# Reading a nanobody interface on a HicA family toxin

A tyrosine on a β-strand, close to a helix bearing a glutamate and two arginines, marks this site on a type II toxin-antitoxin system HicA family toxin from unclassified Chloroflexota. The binder is a 125-residue nanobody. All structures and binding effects here are computed, and none comes from an experiment.

Target sequence: MNRLPTLKPNEVVRILERAGFYIDRTTGSHYIRRHPDGRGPIPVPFHRGPDVKRAVLRSIIRESALTGDEFLSLR

Starting nanobody: DVQLVESGGGSVQAGGSLRLSCAASGKSINFFMMGWFRQAPGKEREGVAAGSFYSGQTYYADSVKGRFTVSLDNAENTVYLQMNSLKPEDTALYYCAAFQSYPTDDDDFVPNNYWGQGTQVTVSS

Predicted complex (target, then binder):
Amino acid sequence: MNRLPTLKPNEVVRILERAGFYIDRTTGSHYIRRHPDGRGPIPVPFHRGPDVKRAVLRSIIRESALTGDEFLSLR
Amino acid sequence: DVQLVESGGGSVQAGGSLRLSCAASGKSINFFMMGWFRQAPGKEREGVAAGSFYSGQTYYADSVKGRFTVSLDNAENTVYLQMNSLKPEDTALYYCAAFQSYPTDDDDFVPNNYWGQGTQVTVSS
């Protein structure tokens, strides 16, 4: 198992909110998240399943400009 | 059912100071952040400064760091912006914003963001 756990969609949303990202708008199948300091946009897919796929989570973490450890500390 | 009321805008000469305030009225449960955005003529709206009700963390656009200070009053759902060393480039309509989201089902969240009417800040040289 790599060090990036599986996370549910609502956990990812809470982490992003705790990092100061808000939902700006919806584009097709994605919520677009932005940050008041200028970070973003981060397209986050609507997720109907129980877990966010790790490739998607990795992309979200990268676009948030957080390290994996910083991101997970906001869990 | 939530309204944001800004105050404190006006005209000032370069180098001057202004203090903006914005209070949320109505039901204000579950805001995680309030902040300030601005829009100058011919430009897109941009973030200026914000504070987290969750952590107390503050955030700033690079263009205002060291000159502007955002602060929150958690008990009154109020955000302030102290603007010092104002420049003509700070001239804009300043909007207060408050942010929340809530699930519509187990796997999805809907934004529930509120915006004020804006207060004009004009900095003359």
């Amino acid at each position: 198992m790599n060090r990036l756990p599986t996370l549910k969609p609502n956990e990812v949303v809470r982490i992003l909110e705790r990092a100061g990202f808000y939902i700006d708008r919806t584009t097709g199948s994605h919520y677009i998240r932005r940050h008041p300091d200028g970070r973003g946009p981060i397209p986050v897919p609507f997720h109907r399943g129980p877990d966010v796929k790790r490739a998607v989570l990795r992309s979200i973490i990268r676009e948030s400009a957080l390290t994996g450890d910083e991101f997970l500390s906001l869990r | 059912d939530v309204q944001l009321v800004e105050s404190g805008g006006g005209s000032v000469q370069a180098g001057g100071s202004l203090r903006l305030s914005c209070a949320a009225s109505g039901k204000s449960i579950n805001f995680f952040m309030m902040g300030w955005f601005r829009q100058a003529p011919g430009k897109e709206r941009e973030g200026v400064a914000a504070g987290s009700f969750y952590s107390g963390q503050t955030y700033y656009a690079d263009s205002v760091k060291g000159r502007f200070t955002v602060s929150l009053d958690n008990a009154e759902n109020t955000v302030y912006l102290q603007m010092n060393s104002l420049k003509p480039e700070d001239t804009a309509l300043y909007y207060c914003a408050a942010f929340q989201s809530y699930p519509t089902d187990d796997d999805d969240f809907v934004p529930n963001n509120y915006w004020g009417q804006g207060t004009q800040v004009t900095v003359s040289s």

Numbering is sequential along each chain. At the start, binder Phe32, Met33, Phe37 and Phe99 gather around that tyrosine, target Tyr22. Every replacement is in the binder, and each mutant is compared with the reference, the best design so far.

## Tyr54Glu + Asp107Val + Asp108Ser

What happens when CDR2 gains an acid and CDR3 gives up two?

Prediction: The mutant is inferior by the score and is set aside. In the reference, binder Tyr54 lies against target Arg18 and Asp108 against target Phe46, while Asp107 grazes target Pro9. Lost packing may matter, but the mutant cannot be placed reliably enough to tell.

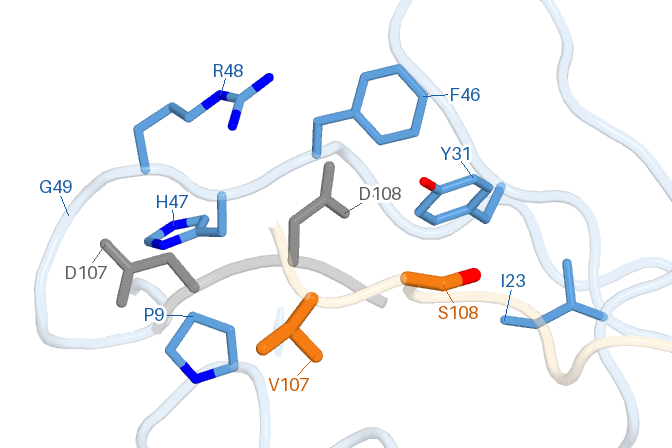
Asp108Ser and Asp107Val are overlaid on the reference pose near target Pro9 and Phe46, with old side chains gray, new ones orange and target residues blue. Dashes in these pictures mark polar contacts in a single prediction; the text goes by what most predictions agree on, which may be fewer bonds.

## Phe32Pro + Met33Leu + Phe109Tyr

How does a CDR1 proline fare alongside two conservative replacements?

Prediction: The set is predicted to be deleterious, so the starting design stays. Binder Phe32 and Met33 normally meet target Tyr22, and Phe109 meets target Asn10 and Val13. The new contacts are uncertain, though proline removes an aromatic ring and could distort the loop.

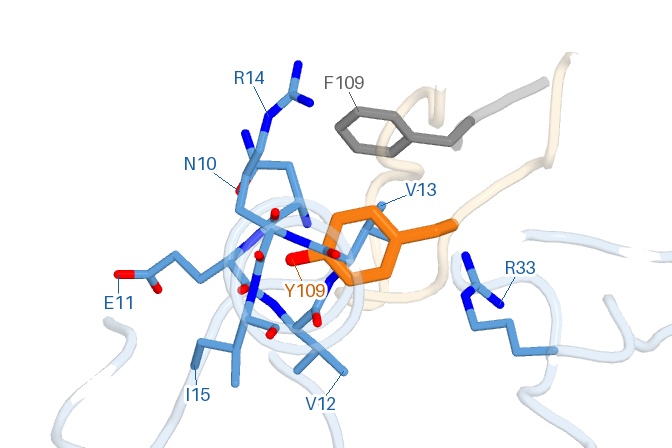
Phe109Tyr is overlaid on the reference pose beside target Asn10 and Val13.

## Phe32Leu + Ala50Asp + Ser101Arg

What follows from trading a ring for leucine and adding two charges?

Prediction: Predicted affinity decreases, and the reference stands. Binder Phe32 contacts target Glu17, Phe21 and Tyr22, Ala50 touches target Pro36, and Ser101 hydrogen-bonds to target Glu17. Burying an acid against proline may be costly, but no dependable model of the mutant shows this.

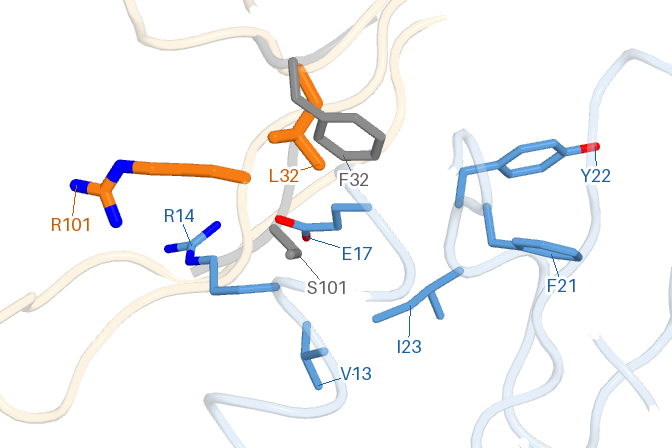
Phe32Leu and Ser101Arg are overlaid on the reference pose near target Glu17, Phe21 and Tyr22.

## Phe32Tyr + Ser55Thr + Phe109Glu

What if one phenylalanine gains a hydroxyl, another becomes acidic, and a serine gains a methyl?

Prediction: Predicted affinity is much higher, and this mutant becomes the reference. Binder Tyr32 still rests on target Glu17 and now hydrogen-bonds to the target Phe21 backbone, while Thr55 reaches target Arg18. Binder Glu109 gives up the old contacts with target Asn10, Val13 and Tyr31.

Binder Tyr102 now covers target Val13 and Tyr31 and makes a backbone hydrogen bond to target Glu17, which loses its bond to binder Ser101. Both the added hydroxyl and the reorganized CDR3 contacts could contribute, so no single replacement earns the credit.

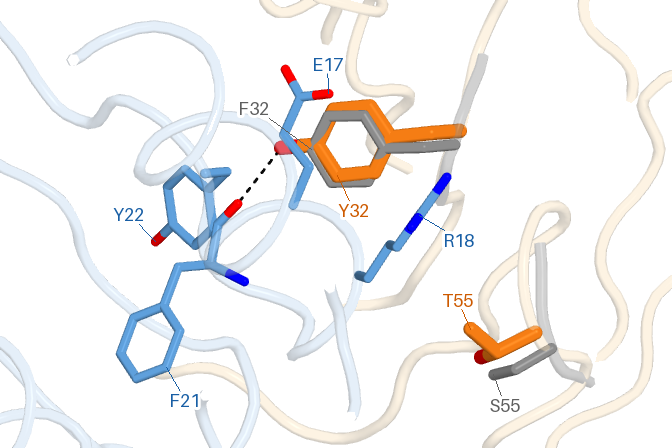
Phe32Tyr and Ser55Thr appear with target Glu17, Arg18 and Phe21.

## Phe99Met + Asp105Gly + Asp108Val

How does CDR3 respond to exchanging a ring and two acids?

Prediction: The combination is predicted to be very harmful and is dropped. In the reference, binder Phe99 contacts target Tyr22, Asp105 hydrogen-bonds to target Asn10, and Asp108 forms a salt bridge with target Arg48. The mutant's placement is unresolved, but glycine and valine lack the side chains for those polar links.

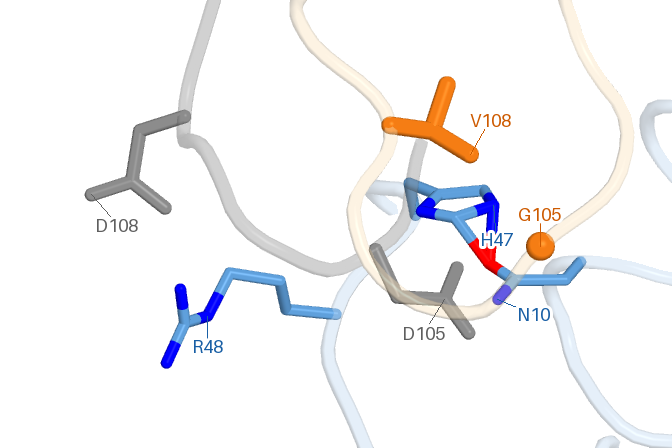
Asp108Val and Asp105Gly are overlaid on the reference pose near target Asn10 and Arg48.

## Ala50Val + Gln100Tyr

What do two bulkier side chains do?

Prediction: This mutant is far inferior by the score, and neither replacement is kept. Binder Ala50 sits against target Pro36, and Gln100 only brushes target Glu17. With aspartate also appearing in an inferior mutant, position 50 may have little room, although neither mutant gives a trustworthy structure.

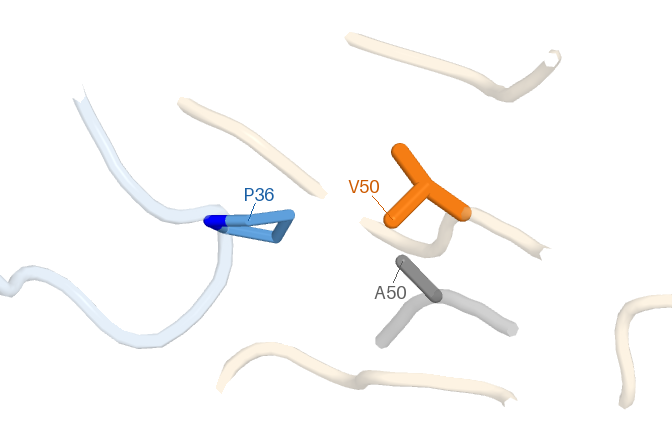
Ala50Val is shown beside target Pro36.

## Tyr59Lys + Phe99Pro + Tyr102Phe

What comes of altering three aromatic residues together?

Prediction: Predicted affinity decreases sharply, leaving the reference in place. Binder Tyr59 hydrogen-bonds to the backbone of target Arg18 and Ala19, Phe99 meets target Tyr22, and Tyr102 bonds to target Tyr31 amid broad packing. Removing two rings and a hydroxyl could disrupt all three patches, but the resulting arrangement is unknown.

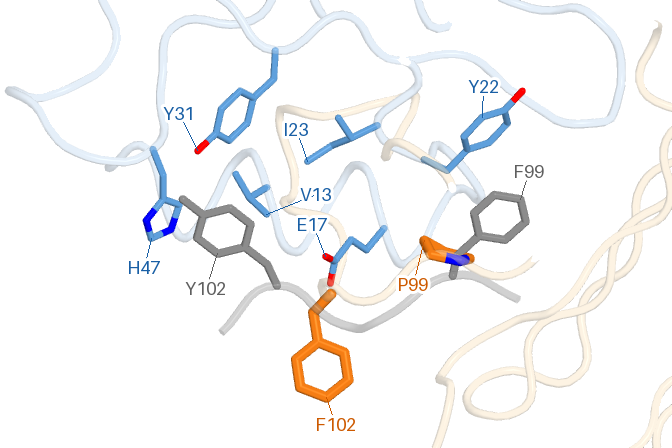
Tyr102Phe and Phe99Pro are overlaid on the reference pose near target Val13, Tyr22 and Tyr31.

## Phe99Tyr + Asn113Tyr

How do two tyrosines fare along the target strand?

Prediction: The pair is predicted to be strongly deleterious and is discarded. Binder Phe99 leans on target Tyr22, and Asn113 hydrogen-bonds to the target Ile23 backbone. No convincing complex emerges; tyrosine may be too long to stand in for the short amide.

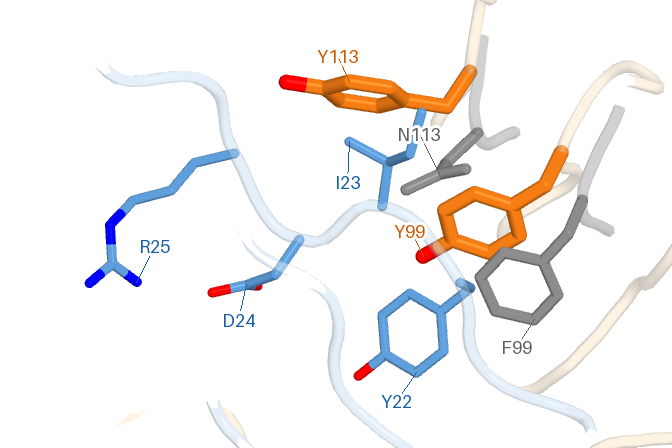
Asn113Tyr and Phe99Tyr appear with target Tyr22, Ile23 and Asp24.

## Tyr32Phe + Tyr59Phe

What is the effect of removing two hydroxyls while keeping their rings?

Prediction: Predicted affinity is much lower, so both tyrosines stay. Binder Tyr32 bonds to the target backbone at Phe21, and Tyr59 does so at target Arg18 and Ala19. Phenylalanine cannot make such side-chain bonds. Although the mutant's contacts are uncertain, this suggests that at least one hydroxyl matters.

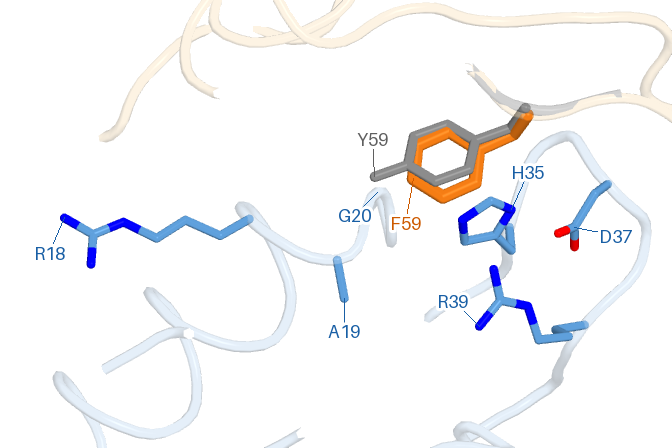
Tyr59Phe is overlaid on the reference pose near target Arg18, Ala19 and His35.

## Tyr59Arg + Tyr102Met + Asp105Glu

What happens when flexible chains replace two tyrosines and an acid lengthens?

Prediction: By the score, the mutant is far inferior and goes no further. Binder Tyr59 covers target Gly20 and His35, Tyr102 covers target Val13 and Ile23, and Asp105 bonds to target Asn10. Flexible chains may fit these surfaces less well than flat rings, though no reliable structure confirms it.

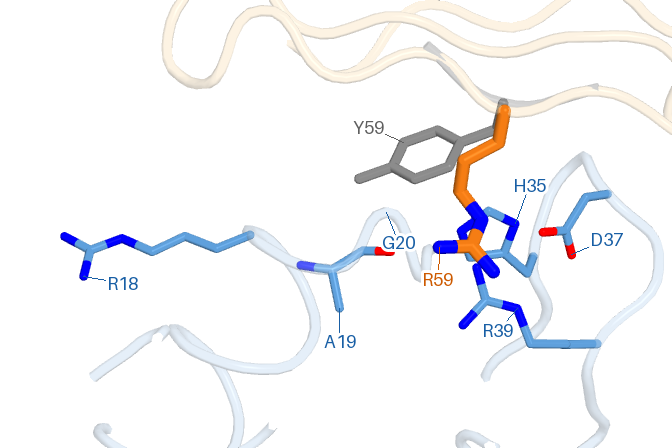
Tyr59Arg is overlaid on the reference pose near target Gly20, His35 and Asp37.

## Phe99Met + Ser101Glu + Asn113Tyr

How do two earlier replacements behave with a new acid?

Prediction: Together they are predicted to be very harmful, and the reference holds. Binder Phe99 and Asn113 ordinarily engage target Tyr22 and Ile23, while Ser101 skims target Glu17, which could repel a glutamate. The mutant has no clear placement, and the three effects cannot be separated.

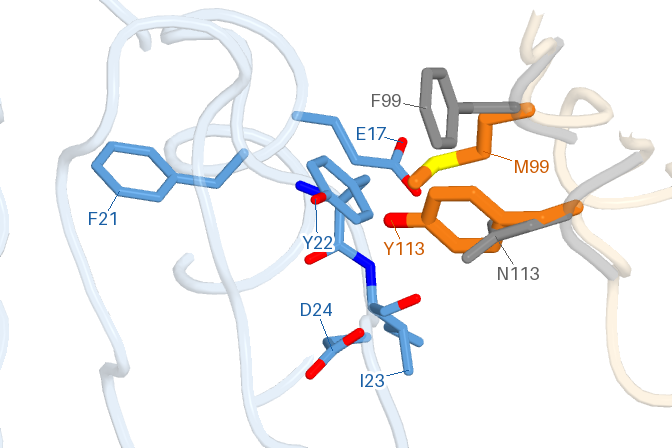
Asn113Tyr and Phe99Met are overlaid on the reference pose beside target Tyr22 and Ile23.

## Ser52Asn + Asp107Tyr

What comes of enlarging two residues that lack steady target contacts?

Prediction: Predicted affinity increases, making this the new reference. Binder Asn52 hydrogen-bonds to the backbone of target Glu17 and Arg18, and Tyr107 lies against target Arg48. Meanwhile, binder Tyr59 loses its backbone bonds and its packing against target Ala19. The amide's longer reach, the ring's contact with arginine, or both may outweigh that loss.

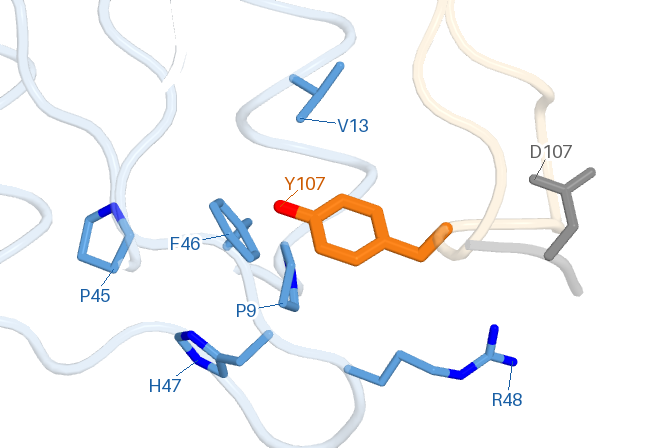
Asp107Tyr appears near target Phe46 and Arg48, with the old binder overlaid on the new pose.

## Met33Leu + Gln57Gly + Tyr102Glu

How does an acid at position 102 fare with new leucine and glycine residues?

Prediction: The mutant is predicted to be strongly deleterious and is not retained. Binder Leu33 keeps methionine's partners, and Gly57 loses only a glancing contact with target Arg18. Binder Glu102 gains a salt bridge to target Arg33 but leaves target Ile23 and brings its charge near target Glu17, which also loses packing from binder Tyr54. Repulsion and reduced packing are plausible causes.

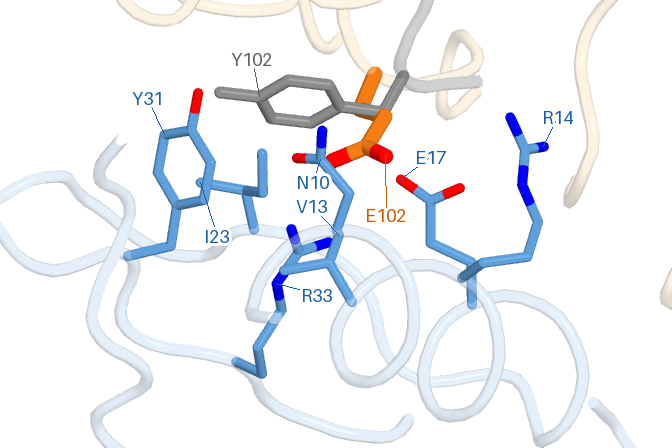
Tyr102Glu is shown among target Val13, Glu17, Ile23 and Arg33.

## Tyr32Trp + Tyr107Phe + Asp108Gly

What results from exchanging two rings and removing an acid?

Prediction: Predicted affinity is far lower, and the reference is unchanged. The binder shifts, with Trp32 and Phe107 touching more of the target than their predecessors. However, the bond to the target Phe21 backbone and the salt bridge to target Arg48 disappear, as does binder Tyr54's packing on the helix. Wider contact apparently does not compensate.

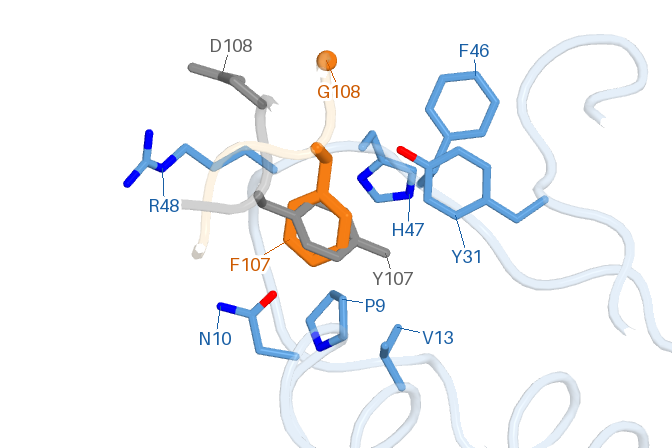
Tyr107Phe and Asp108Gly appear with target Pro9, Phe46 and Arg48.

## Tyr59Leu + Tyr107Gln + Asp108Glu

What if two tyrosines become nonaromatic and an acid gains length?

Prediction: This set is far inferior by the score and is left behind. Binder Tyr59 rests on target Gly20 and His35, while Tyr107 and Asp108 share target Arg48. The charge survives, so lost rings or altered reach may be responsible, but the new geometry is undetermined.

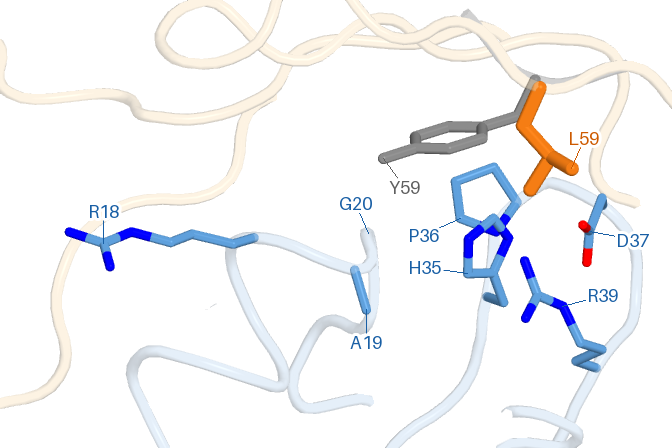
Tyr59Leu is overlaid on the reference pose near target Gly20 and His35.

## Gln57Ala + Pro103Leu + Tyr107Gly

How does the binder respond to two shorter side chains and one less proline?

Prediction: Predicted affinity decreases greatly, so the reference remains. Binder Gln57 grazes target Arg18, Pro103 has no steady partner, and Tyr107 contacts target Arg48. Losing proline while gaining glycine could loosen CDR3, a tentative explanation without a credible bound model.

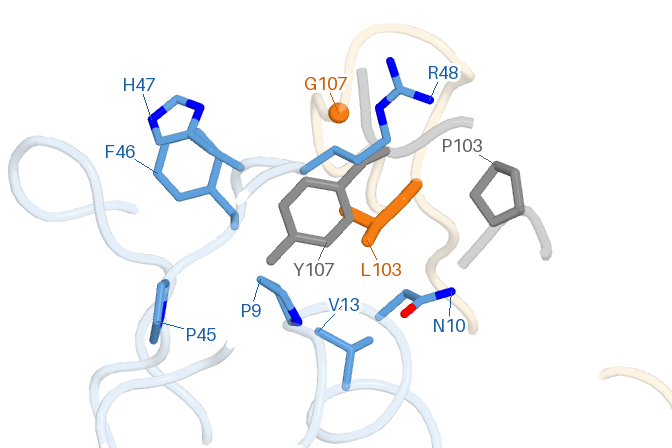
Tyr107Gly and Pro103Leu appear with target Asn10, Val13 and Arg48.

## Pro103Leu + Val110Arg

What does the same leucine do when paired with an arginine?

Prediction: The pair is predicted to be neutral and is not adopted. Binder Leu103 gains contacts with target Asn10, Val13 and Arg14, and Ser101 regains its bond to target Glu17. Binder Arg110 scarcely reaches target Tyr31, where valine sits closely. Gains and losses may cancel.

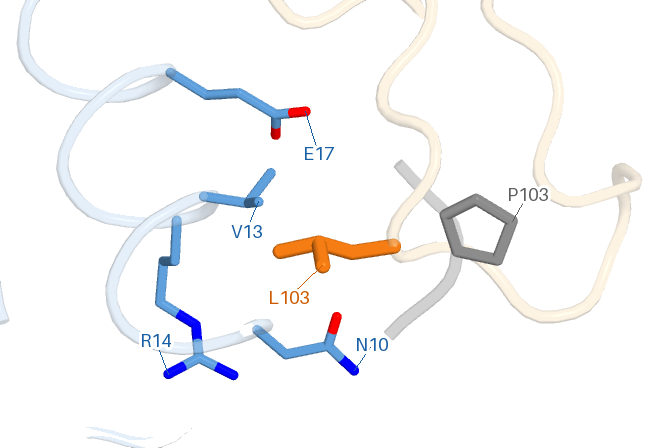
Pro103Leu is shown beside target Asn10, Val13 and Arg14.

## Tyr32Arg + Ser101Glu + Asp106Glu

What follows from adding opposite charges and extending an acid?

Prediction: The mutant is predicted to be harmful and is passed over. Binder Arg32 keeps the bond to the target Phe21 backbone and adds one at target Glu17, while the new glutamates make only faint contact. Nearby, binder Tyr54 and Tyr59 gain hydrogen bonds, but Asn52 loses its bond to target Glu17, and binder Tyr54 and Thr55 lose packing. These mixed changes do not clearly explain the result.

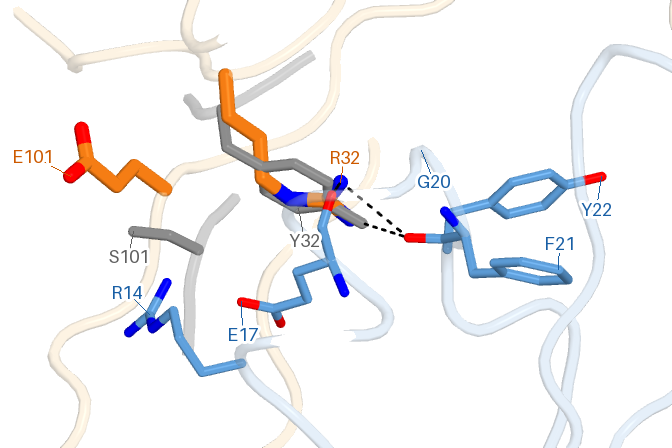
Tyr32Arg and Ser101Glu appear with target Arg14, Glu17 and Phe21.

## Gln57Ala + Thr104Asp + Tyr107Asp

How do two CDR3 aspartates fare alongside a CDR2 alanine?

Prediction: Predicted affinity is about the same, and the reference is kept. Binder Asp104 turns a marginal contact with target Arg14 into a salt bridge, Asp107 gives up the packing against target Arg48, and Ala57 loses a faint touch on target Arg18. The new charge pair may offset the missing ring.

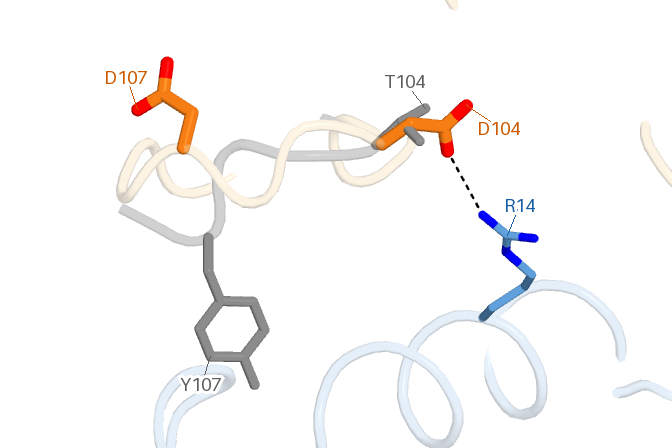
Tyr107Asp and Thr104Asp appear with target Arg14, with the old binder overlaid on the new pose.

## The resulting design

The best design carries Phe32Tyr + Ser52Asn + Ser55Thr + Asp107Tyr + Phe109Glu. It is far superior to the start by the score, and its interface is predicted with moderate confidence.

Final sequence: DVQLVESGGGSVQAGGSLRLSCAASGKSINFYMMGWFRQAPGKEREGVAAGNFYTGQTYYADSVKGRFTVSLDNAENTVYLQMNSLKPEDTALYYCAAFQSYPTDDYDEVPNNYWGQGTQVTVSS

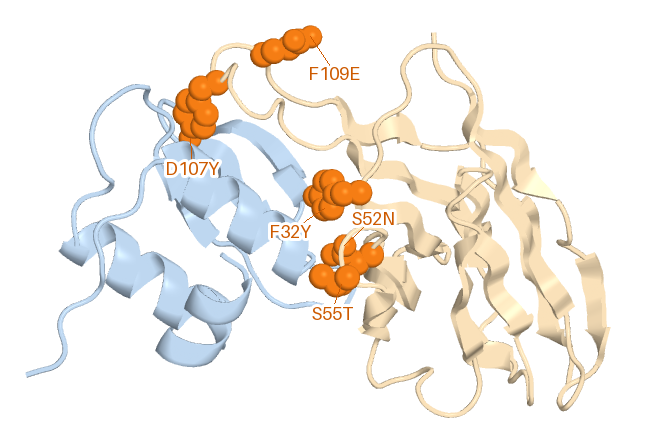
The whole final complex shows the target in pale blue and the binder in pale orange, with side chains that differ from the start as orange spheres.

## What this target wants from a binder

Because replacements always come in groups, preferences at single positions are inferences. The predictions favor hydrophobic cover over target Tyr22 and Pro36, supplied by binder Met33, Phe37, Phe99 and a small Ala50. Around it, they favor side chains that hydrogen-bond to the target backbone: binder Tyr32, Asn52 and Asn113.

They also favor binder Tyr54 and Thr55 against target Arg18, Tyr59 over target Gly20 and His35, and Tyr102 over target Val13 and Ile23. Target Arg48 suits an aspartate at binder position 108, while the neighboring Tyr107 appears replaceable in some combinations.

The predictions disfavor combinations that remove the rings at binder positions 59, 99 or 102, enlarge positions 50 or 113, replace Tyr32 or Asp108, or put an acid beside target Glu17.